Biochemist: The starting design is a nanobody against a stress responsive alpha/beta barrel protein from Ilumatobacteraceae.

The target sequence is MPFRHVVMFEFDEHVDDEHIERLRDALSALPPEIEEIRSYVHGRDVNISEGNYDYVVVADFDNVHGFIAYRDHPKHVLVIEELIKGHVVNRAAVQYQYGAH

The nanobody sequence is QVQLVESGGGLVQAGGSLRLSCAASGIDFDGVRVGWYRQAPGKERELVAGIVLANGFTYYADSVKGRFTISRDNAKNTVYLQMNSLKPEDTAVYYCAADENEGILEDYWGQGTQVTVSS

Predicted structure:
């Protein structure tokens, strides 16, 4: 059953525009390296509404096993360790299954 | 309740070796990442090495590559950090941390073990 992973980050005050650009580029480089990813969209908040998180990733997989392979994939792990961990003050996530009715 | 307990720290001369242990209880090791972090006086905590327990993938800070090795013993729920060719710059409190959710926020931290490398 198709599986969608949605995660949002709130960054600390030390994350600047250059950091966000590096993160965007690193995340965009993951789909060519991780064959289990079926859809991968991400972006920073545009600050139209107050109180939003700063960045979102929406990742789709054929099933939960595809998500687990992505979660534990060396390239994804390194993006987290280099660009996300230590810079995030809040995380929120939802995972759900979807597909044909 | 989840506990992480570090051990193996101490005083060692430059060029020496130490092996740190991180014993975990109350957590299922198969679903987690474990990392070693260190904090020297007046500095921010920094990653030293990490391991994804499900597939054995390891990663290291550039400053320790080739000198330190992270490994695991799943039967003992223990992760090790073998530290070789120690330098005075490696002097710090070493912490073990674990997380269950993509590694974005560490869910659990140990209390730390002191490593002091004398010249």
């Amino acid at each position: 059953m198709p599986f969608r992973h949605v995660v949002m980050f709130e960054f600390d005050e030390h994350v600047d525009d250059e950091h966000i650009e590096r993160l965007r580029d690193a995340l965009s480089a993951l789909p060519p390296e991780i064959e289990e990813i079926r859809s991968y969209v991400h972006g920073r908040d545009v600050n139209i509404s107050e109180g939003n998180y700063d960045y979102v990733v929406v990742a789709d997989f054929d099933n939960v096993h595809g998500f687990i392979a992505y979660r534990d994939h060396p390239k994804h792990v390194l993006v987290i360790e280099e660009l996300i961990k230590g810079h995030v003050v809040n995380r929120a996530a939802v995972q759900y299954q979807y597909g044909a009715h | 309740q989840v506990q992480l307990v570090e051990s193996g720290g101490g005083l060692v001369q430059a060029g020496g070796s130490l092996r740190l242990s991180c014993a975990a209880s109350g957590i299922d090791f198969d679903g987690v990442r474990v990392g070693w972090y260190r904090q020297a006086p007046g500095k921010e905590r920094e990653l030293v090495a990490g391991i994804v327990l499900a597939n054995g993938f390891t990663y290291y800070a550039d400053s320790v590559k080739g000198r330190f090795t992270i490994s695991r013993d799943n039967a003992k729920n223990t992760v090790y950090l073998q530290m070789n060719s120690l330098k005075p710059e490696d002097t710090a409190v070493y912490y073990c941390a674990a997380d269950e959710n993509e590694g974005i926020l560490e869910d659990y931290w140990g209390q730390g073990t002191q490593v002091t490398v004398s010249s």

How does it sit?

Structural biologist: Every structure and outcome here is computed rather than measured. Numbering is sequential along each chain, with no antibody scheme. The binder's CDR2 residues V52, F57 and Y59 cover a helical stretch of the target, including P74, V77 and L78. In CDR3, I104 nestles among the target's F9, I80, I84 and V88, with L105 alongside. The binder's E102 forms a salt bridge with target R91, and its D99 and E106 pair with target K85.

Biochemist: Say whether G103N raises predicted binding.

Structural biologist: It does, and this candidate becomes the template, the design that further substitutions build on. The CDR3 glycine's backbone hydrogen bond to target K85 gives way to a faint contact with R91, while binder L105 reaches target V89. Those changes don't clearly explain the gain.

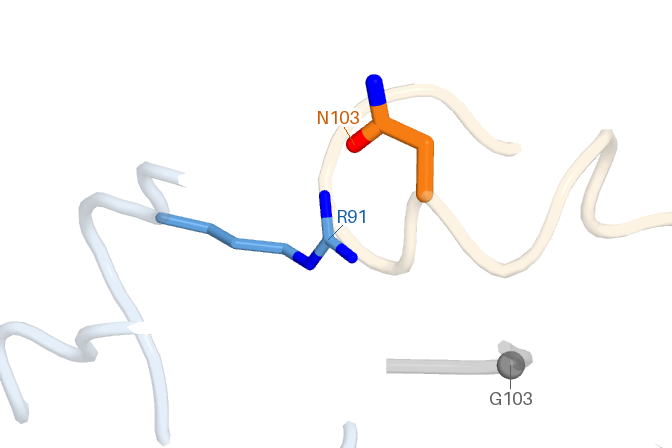
G103N near target R91, with the old binder laid onto the new pose, the old side chain gray, the new one orange and target residues blue. Each close-up shows one of several predicted models, with close polar atoms joined by dashes; the description keeps to bonds found in a majority of the models.

Biochemist: Tell me whether N103R affects predicted binding.

Structural biologist: It doesn't appear to, so N103 stays. Arginine lies more fully against target R91 but brings two positive charges together, and the effects may cancel.

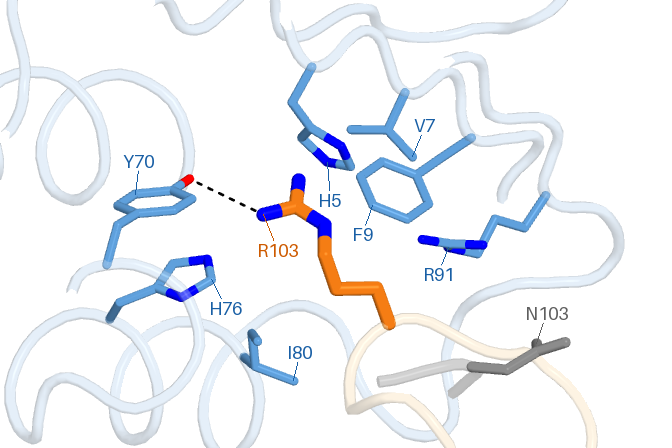
N103R with target H5, F9, I80 and R91, the old binder laid onto the new pose.

Biochemist: Which direction does predicted binding move with G31N+F57M+N103D?

Structural biologist: Sharply downward, with no reliable placement of the binder. In the template, CDR1's G31 grazes target R71, F57 covers P74, V77 and L78, and N103 brushes R91. Methionine gives up a flat aromatic face, but no single substitution can be blamed.

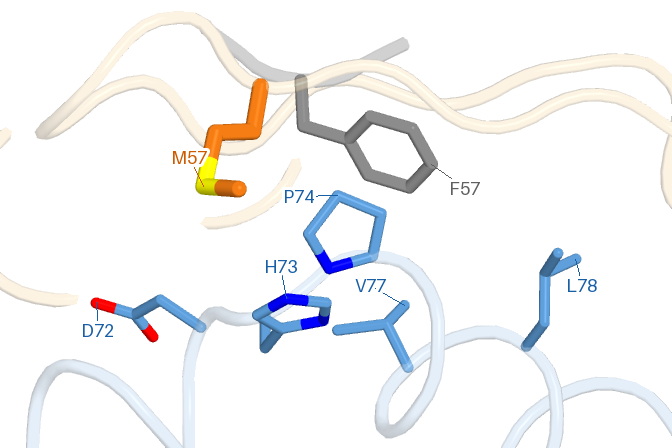
F57M with target P74, V77 and L78.

Biochemist: Is V52L+L105N worth pursuing for binding?

Structural biologist: No, it is predicted to bind far worse, and its pose is uncertain. Leucine reshapes a side chain that rests against target D72 and V77. Asparagine puts a polar group where L105 lies along the target's V88 to R91. Either could be costly.

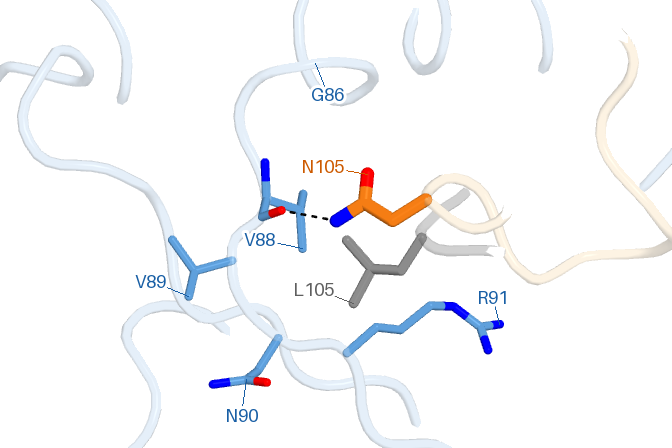
L105N with target V88, V89, N90 and R91.

Biochemist: Say whether V52I raises predicted binding.

Structural biologist: It doesn't; it lowers it. Isoleucine keeps target V77 and trades D72 for P74. Binder F57 loses V77 and L78, Y59 loses its hydrogen bond to target E81, and binder D99 ends up near that same acid. The extra methyl may shift the interface into a less comfortable arrangement.

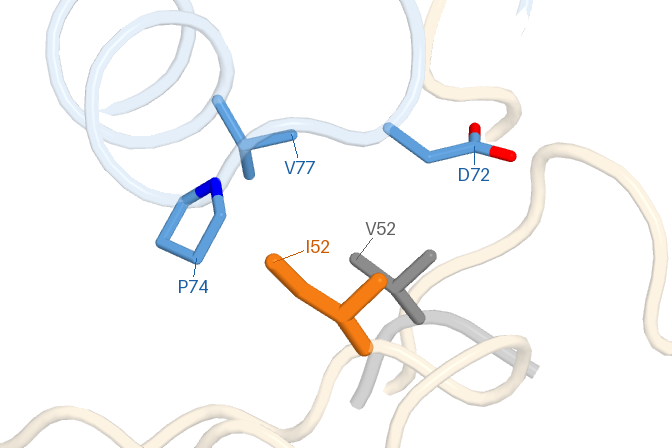
V52I with target D72, P74 and V77.

Biochemist: Tell me whether V52I+A54S+D99L affects predicted binding.

Structural biologist: It seems to: binding improves greatly in the model, and this is the new template. I52 rests on target V77. In CDR2, S54 hydrogen-bonds to target D72, which alanine only grazed. In CDR3, L99 replaces a salt bridge to target K85 with nonpolar contact, and removes the acid that approached E81 with V52I alone. Since V52I alone hurts, one or both partners presumably make the difference.

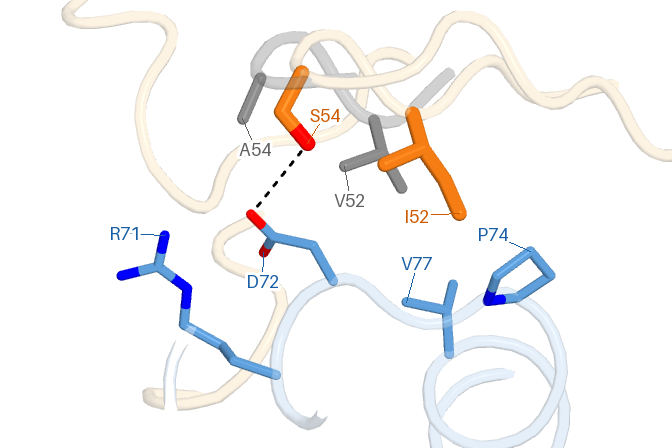
V52I and A54S with target R71, D72, P74 and V77.

Biochemist: Which direction does predicted binding move with G31A+Y59S?

Structural biologist: Steeply downward, and no dependable pose emerges. Serine removes the ring that lies against target L78, while alanine adds a methyl beside R71 and D72. This pair can't separate the two effects.

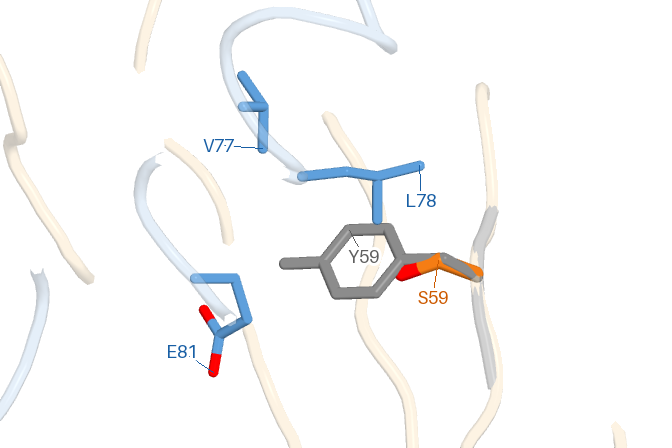
Y59S with target V77, L78 and E81, the variant laid onto the earlier design's pose.

Biochemist: Is G31A alone worth pursuing?

Structural biologist: No, it is predicted to bind far worse. Alanine still skims target R71, but binder D30 loses its salt bridge to that arginine, and N101 loses target V77. I infer that CDR1 needs glycine's small size or backbone freedom here.

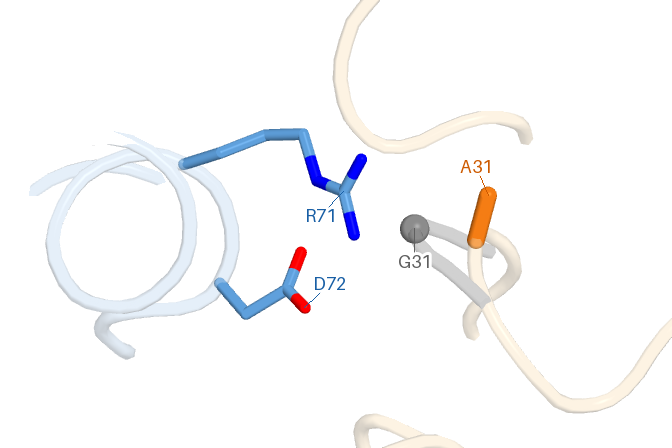
G31A with target R71 and D72.

Biochemist: Say whether G31W+R33L+D107N raises predicted binding.

Structural biologist: It doesn't; it lowers it drastically, leaving the pose unresolved. Tryptophan replaces the sensitive glycine. The other substitutions remove the charges behind the template's salt bridges from binder R33 to target E81 and from binder D107 to target K85. Their separate costs are unknown.

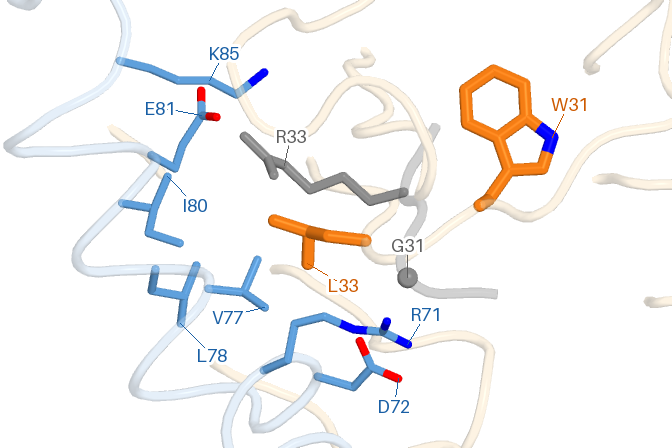
R33L and G31W with target R71, D72, E81 and K85.

Biochemist: Tell me whether G31D+S54D affects predicted binding.

Structural biologist: It seems to: modelled binding weakens greatly. D31 presses against target R71, but binder D30 loses its bridge there. D54 turns a hydrogen bond with target D72 into a meeting of negative charges. Both changes plausibly hurt.

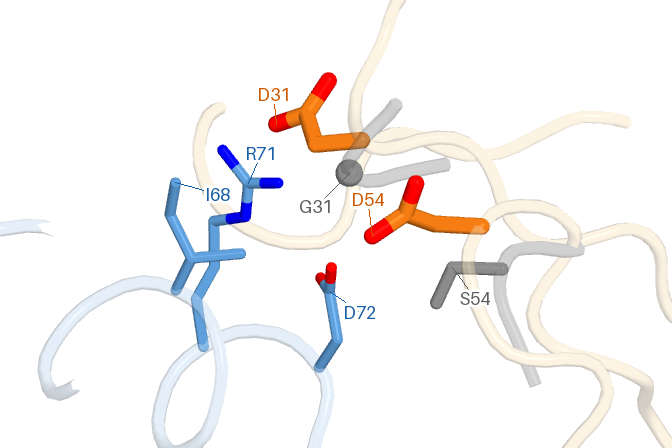
S54D and G31D with target I68, R71 and D72.

Biochemist: Which direction does predicted binding move with N101G+L105F?

Structural biologist: Far downward. In CDR3, N101 touches target R71 and V77 and hydrogen-bonds to D72, whereas glycine merely skims I80. Phenylalanine spreads over more of the target's V88 to R91 stretch than leucine does. Emptying position 101 may outweigh that, though the ring could also be at fault.

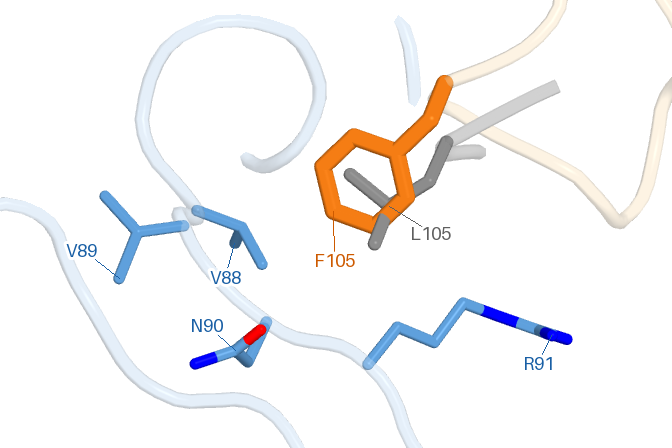
L105F with target V88, V89, N90 and R91.

Biochemist: Is D30S+F57Y+N101L worth pursuing?

Structural biologist: Not for binding; the prediction is about unchanged, so the template stays. S30 gives up the bridge to target R71 but also the repulsion from D72, and binder E102 pairs with R71 instead of R91. Y57 keeps target P74, and L101 lies against R71, D72 and V77. Gains and losses may offset each other.

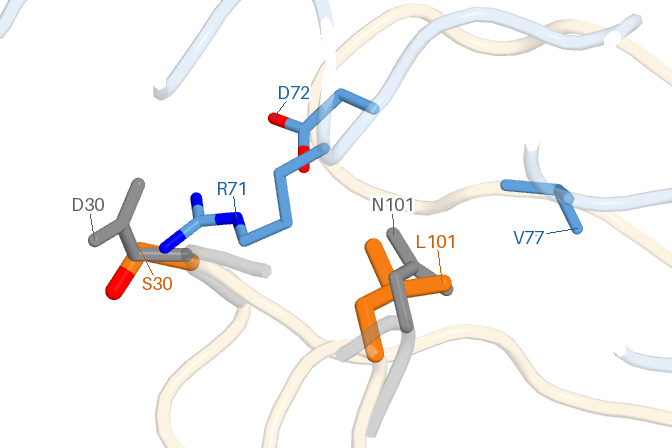
N101L and D30S with target R71, D72 and V77.

Biochemist: Say whether G31D+N101L+I104Y raises predicted binding.

Structural biologist: It doesn't; it lowers it severely. D31 hardly reaches target R71, binder D30's bridge breaks, and L101 makes only glancing contacts. Y104 keeps target I80 but leaves F9 and V88 for K85 and R91, suggesting a poorer fit in the nonpolar patch.

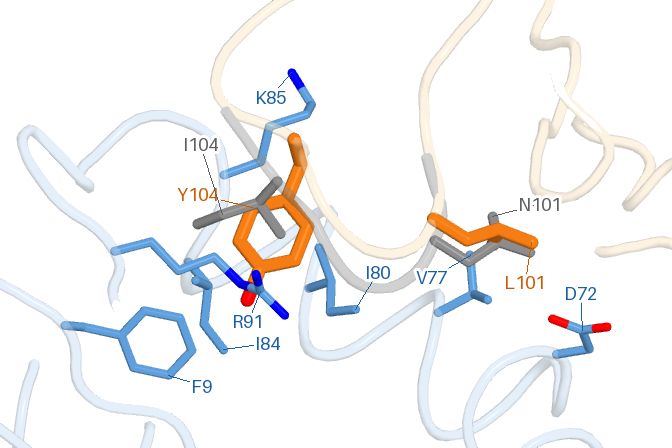
I104Y and N101L with target F9, V77, I80, K85 and R91.

Biochemist: Tell me whether G31D alone affects predicted binding.

Structural biologist: It seems to: computed binding weakens greatly. Aspartate contacts target R71, while binder D30 and N101 lose their hold on it. This substitution could by itself account for both earlier losses that include it, so they say little about its partners.

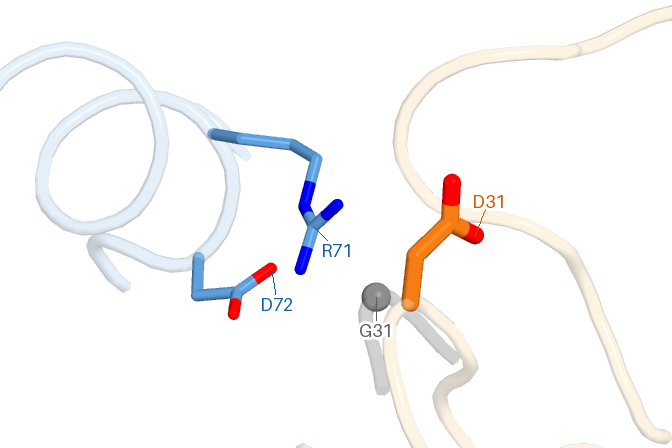
G31D with target R71 and D72.

Biochemist: Which direction does predicted binding move with I52V+N101L+I104Y?

Structural biologist: Downward. V52 regains target D72, and L101 touches R71 and D72 without asparagine's hydrogen bond. Y104 keeps target F9 and I80 but exchanges V88 for I84, and binder N103 loses its hydrogen bond to R91. The bulky tyrosine may disturb CDR3, but its effect isn't isolated.

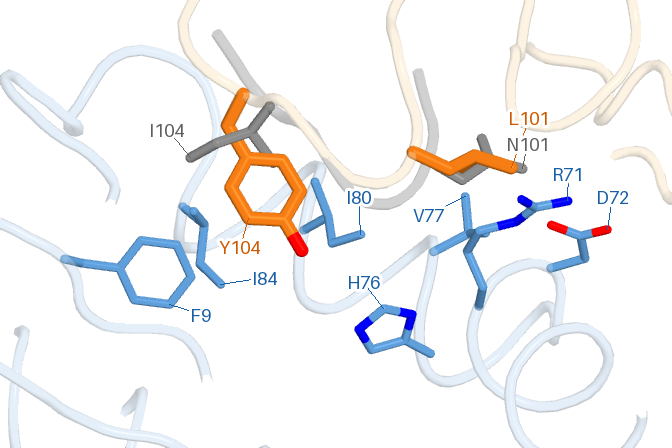
I104Y and N101L with target F9, R71, D72, I80 and I84.

Biochemist: Is D30N+F57I+L105Y worth pursuing?

Structural biologist: No, it is expected to bind worse. N30 holds target R71 by a hydrogen bond instead of a salt bridge, and I57 still meets P74. Y105 makes no lasting contact where leucine lies against target N90 and R91, which is the most visible loss and a possible cause.

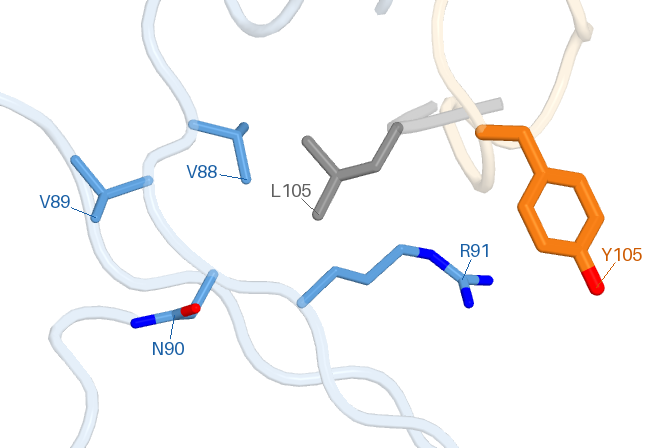
L105Y with target V88, V89, N90 and R91.

Biochemist: Say whether G31Q+N103E raises predicted binding.

Structural biologist: It doesn't; it lowers it markedly. Q31 hydrogen-bonds to target R71, and E103 turns a hydrogen bond with R91 into a salt bridge. Both look attractive locally, yet binder D30's bridge disappears again. Losing the glycine probably dominates.

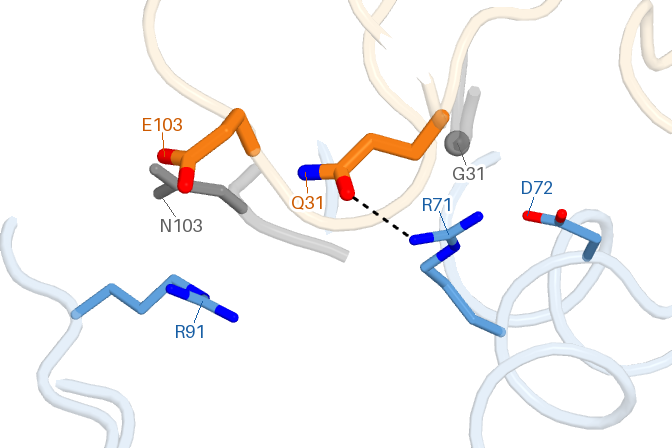
G31Q and N103E with target R71, D72 and R91.

Biochemist: Tell me whether G31R affects predicted binding.

Structural biologist: It seems to: modelled binding is much weaker. Arginine finds no stable partner, and binder D30 trades its bridge to target R71 for a backbone hydrogen bond. Small, acidic and basic replacements all do badly, which points to loop shape more than charge. The bridge is probably not the whole story, since the D30S candidate holds level without it.

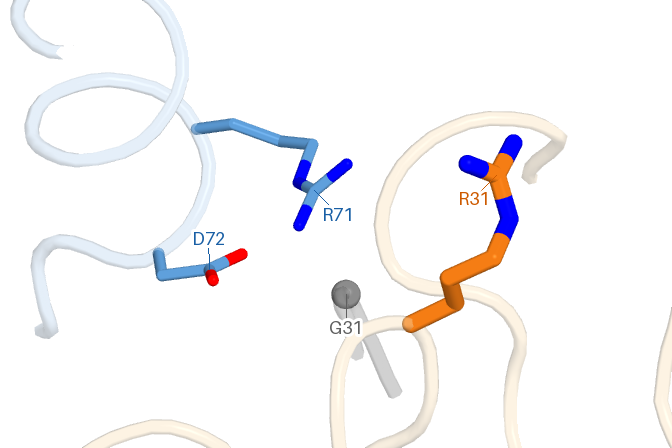
G31R with target R71 and D72.

Biochemist: Which direction does predicted binding move with N101L+E102D?

Structural biologist: Upward, and both substitutions are kept. L101 gives up a hydrogen bond but lies against target R71, D72 and V77. The shorter D102 keeps the salt bridge and backbone hydrogen bond with target R91, and exchanges H5 for a hydrogen bond to Q95. Leucine covers the same residues in the D30S candidate, where the acid swings away from R91, so aspartate may complement it better. Neither substitution appears alone.

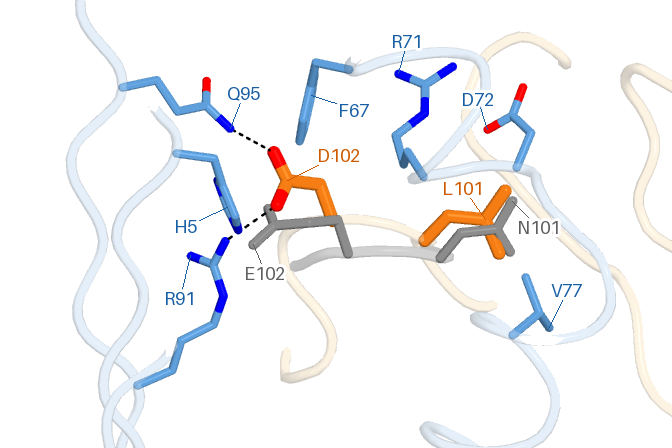
E102D and N101L with target H5, R71, D72, V77, R91 and Q95.

Biochemist: Which design is best overall?

Structural biologist: That last candidate, which carries V52I+A54S+D99L+N101L+E102D+G103N. It is predicted to bind far better than the start, with a confidently modelled interface.

Its sequence is QVQLVESGGGLVQAGGSLRLSCAASGIDFDGVRVGWYRQAPGKERELVAGIILSNGFTYYADSVKGRFTISRDNAKNTVYLQMNSLKPEDTAVYYCAALELDNILEDYWGQGTQVTVSS

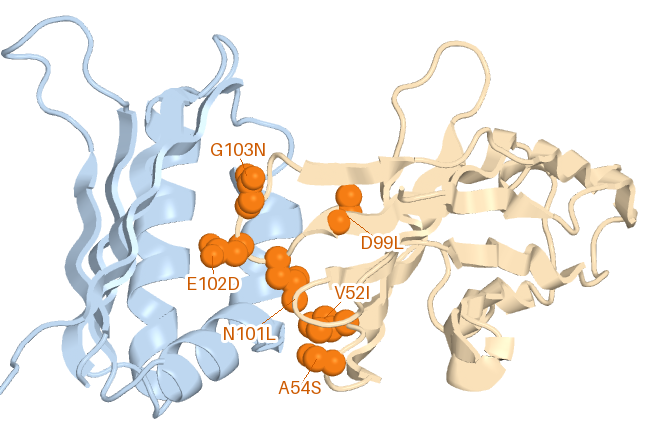
The whole final complex, with the target pale blue, the binder pale orange and side chains that differ from the start as orange spheres.

Biochemist: What does this target want from a binder?

Structural biologist: The predictions favor nonpolar cover for the target's P74, V77 and L78, supplied by I52, F57, Y59 and L101, though isoleucine at 52 does well only alongside S54 and L99. They favor aliphatic side chains at 104, against target F9 and I80, and at 105, along V88 to R91. Aromatic replacements there do worse, although always in combination with other substitutions.

Around that core, the favored design matches the target's polar groups. Neutral hydrogen-bond donors at binder 54 and 55 meet D72, R33 and Y37 meet E81, D107 meets K85, and a short acid at 102 meets R91 and Q95. Position 103, beside R91, does about equally well with asparagine or arginine.

The predictions suggest caution with acids close to the target's D72 or E81, and with removing the side chain at binder 101. Most clearly, they favor keeping glycine at binder 31: it makes almost no contact, yet every candidate that replaces it is predicted to bind far worse.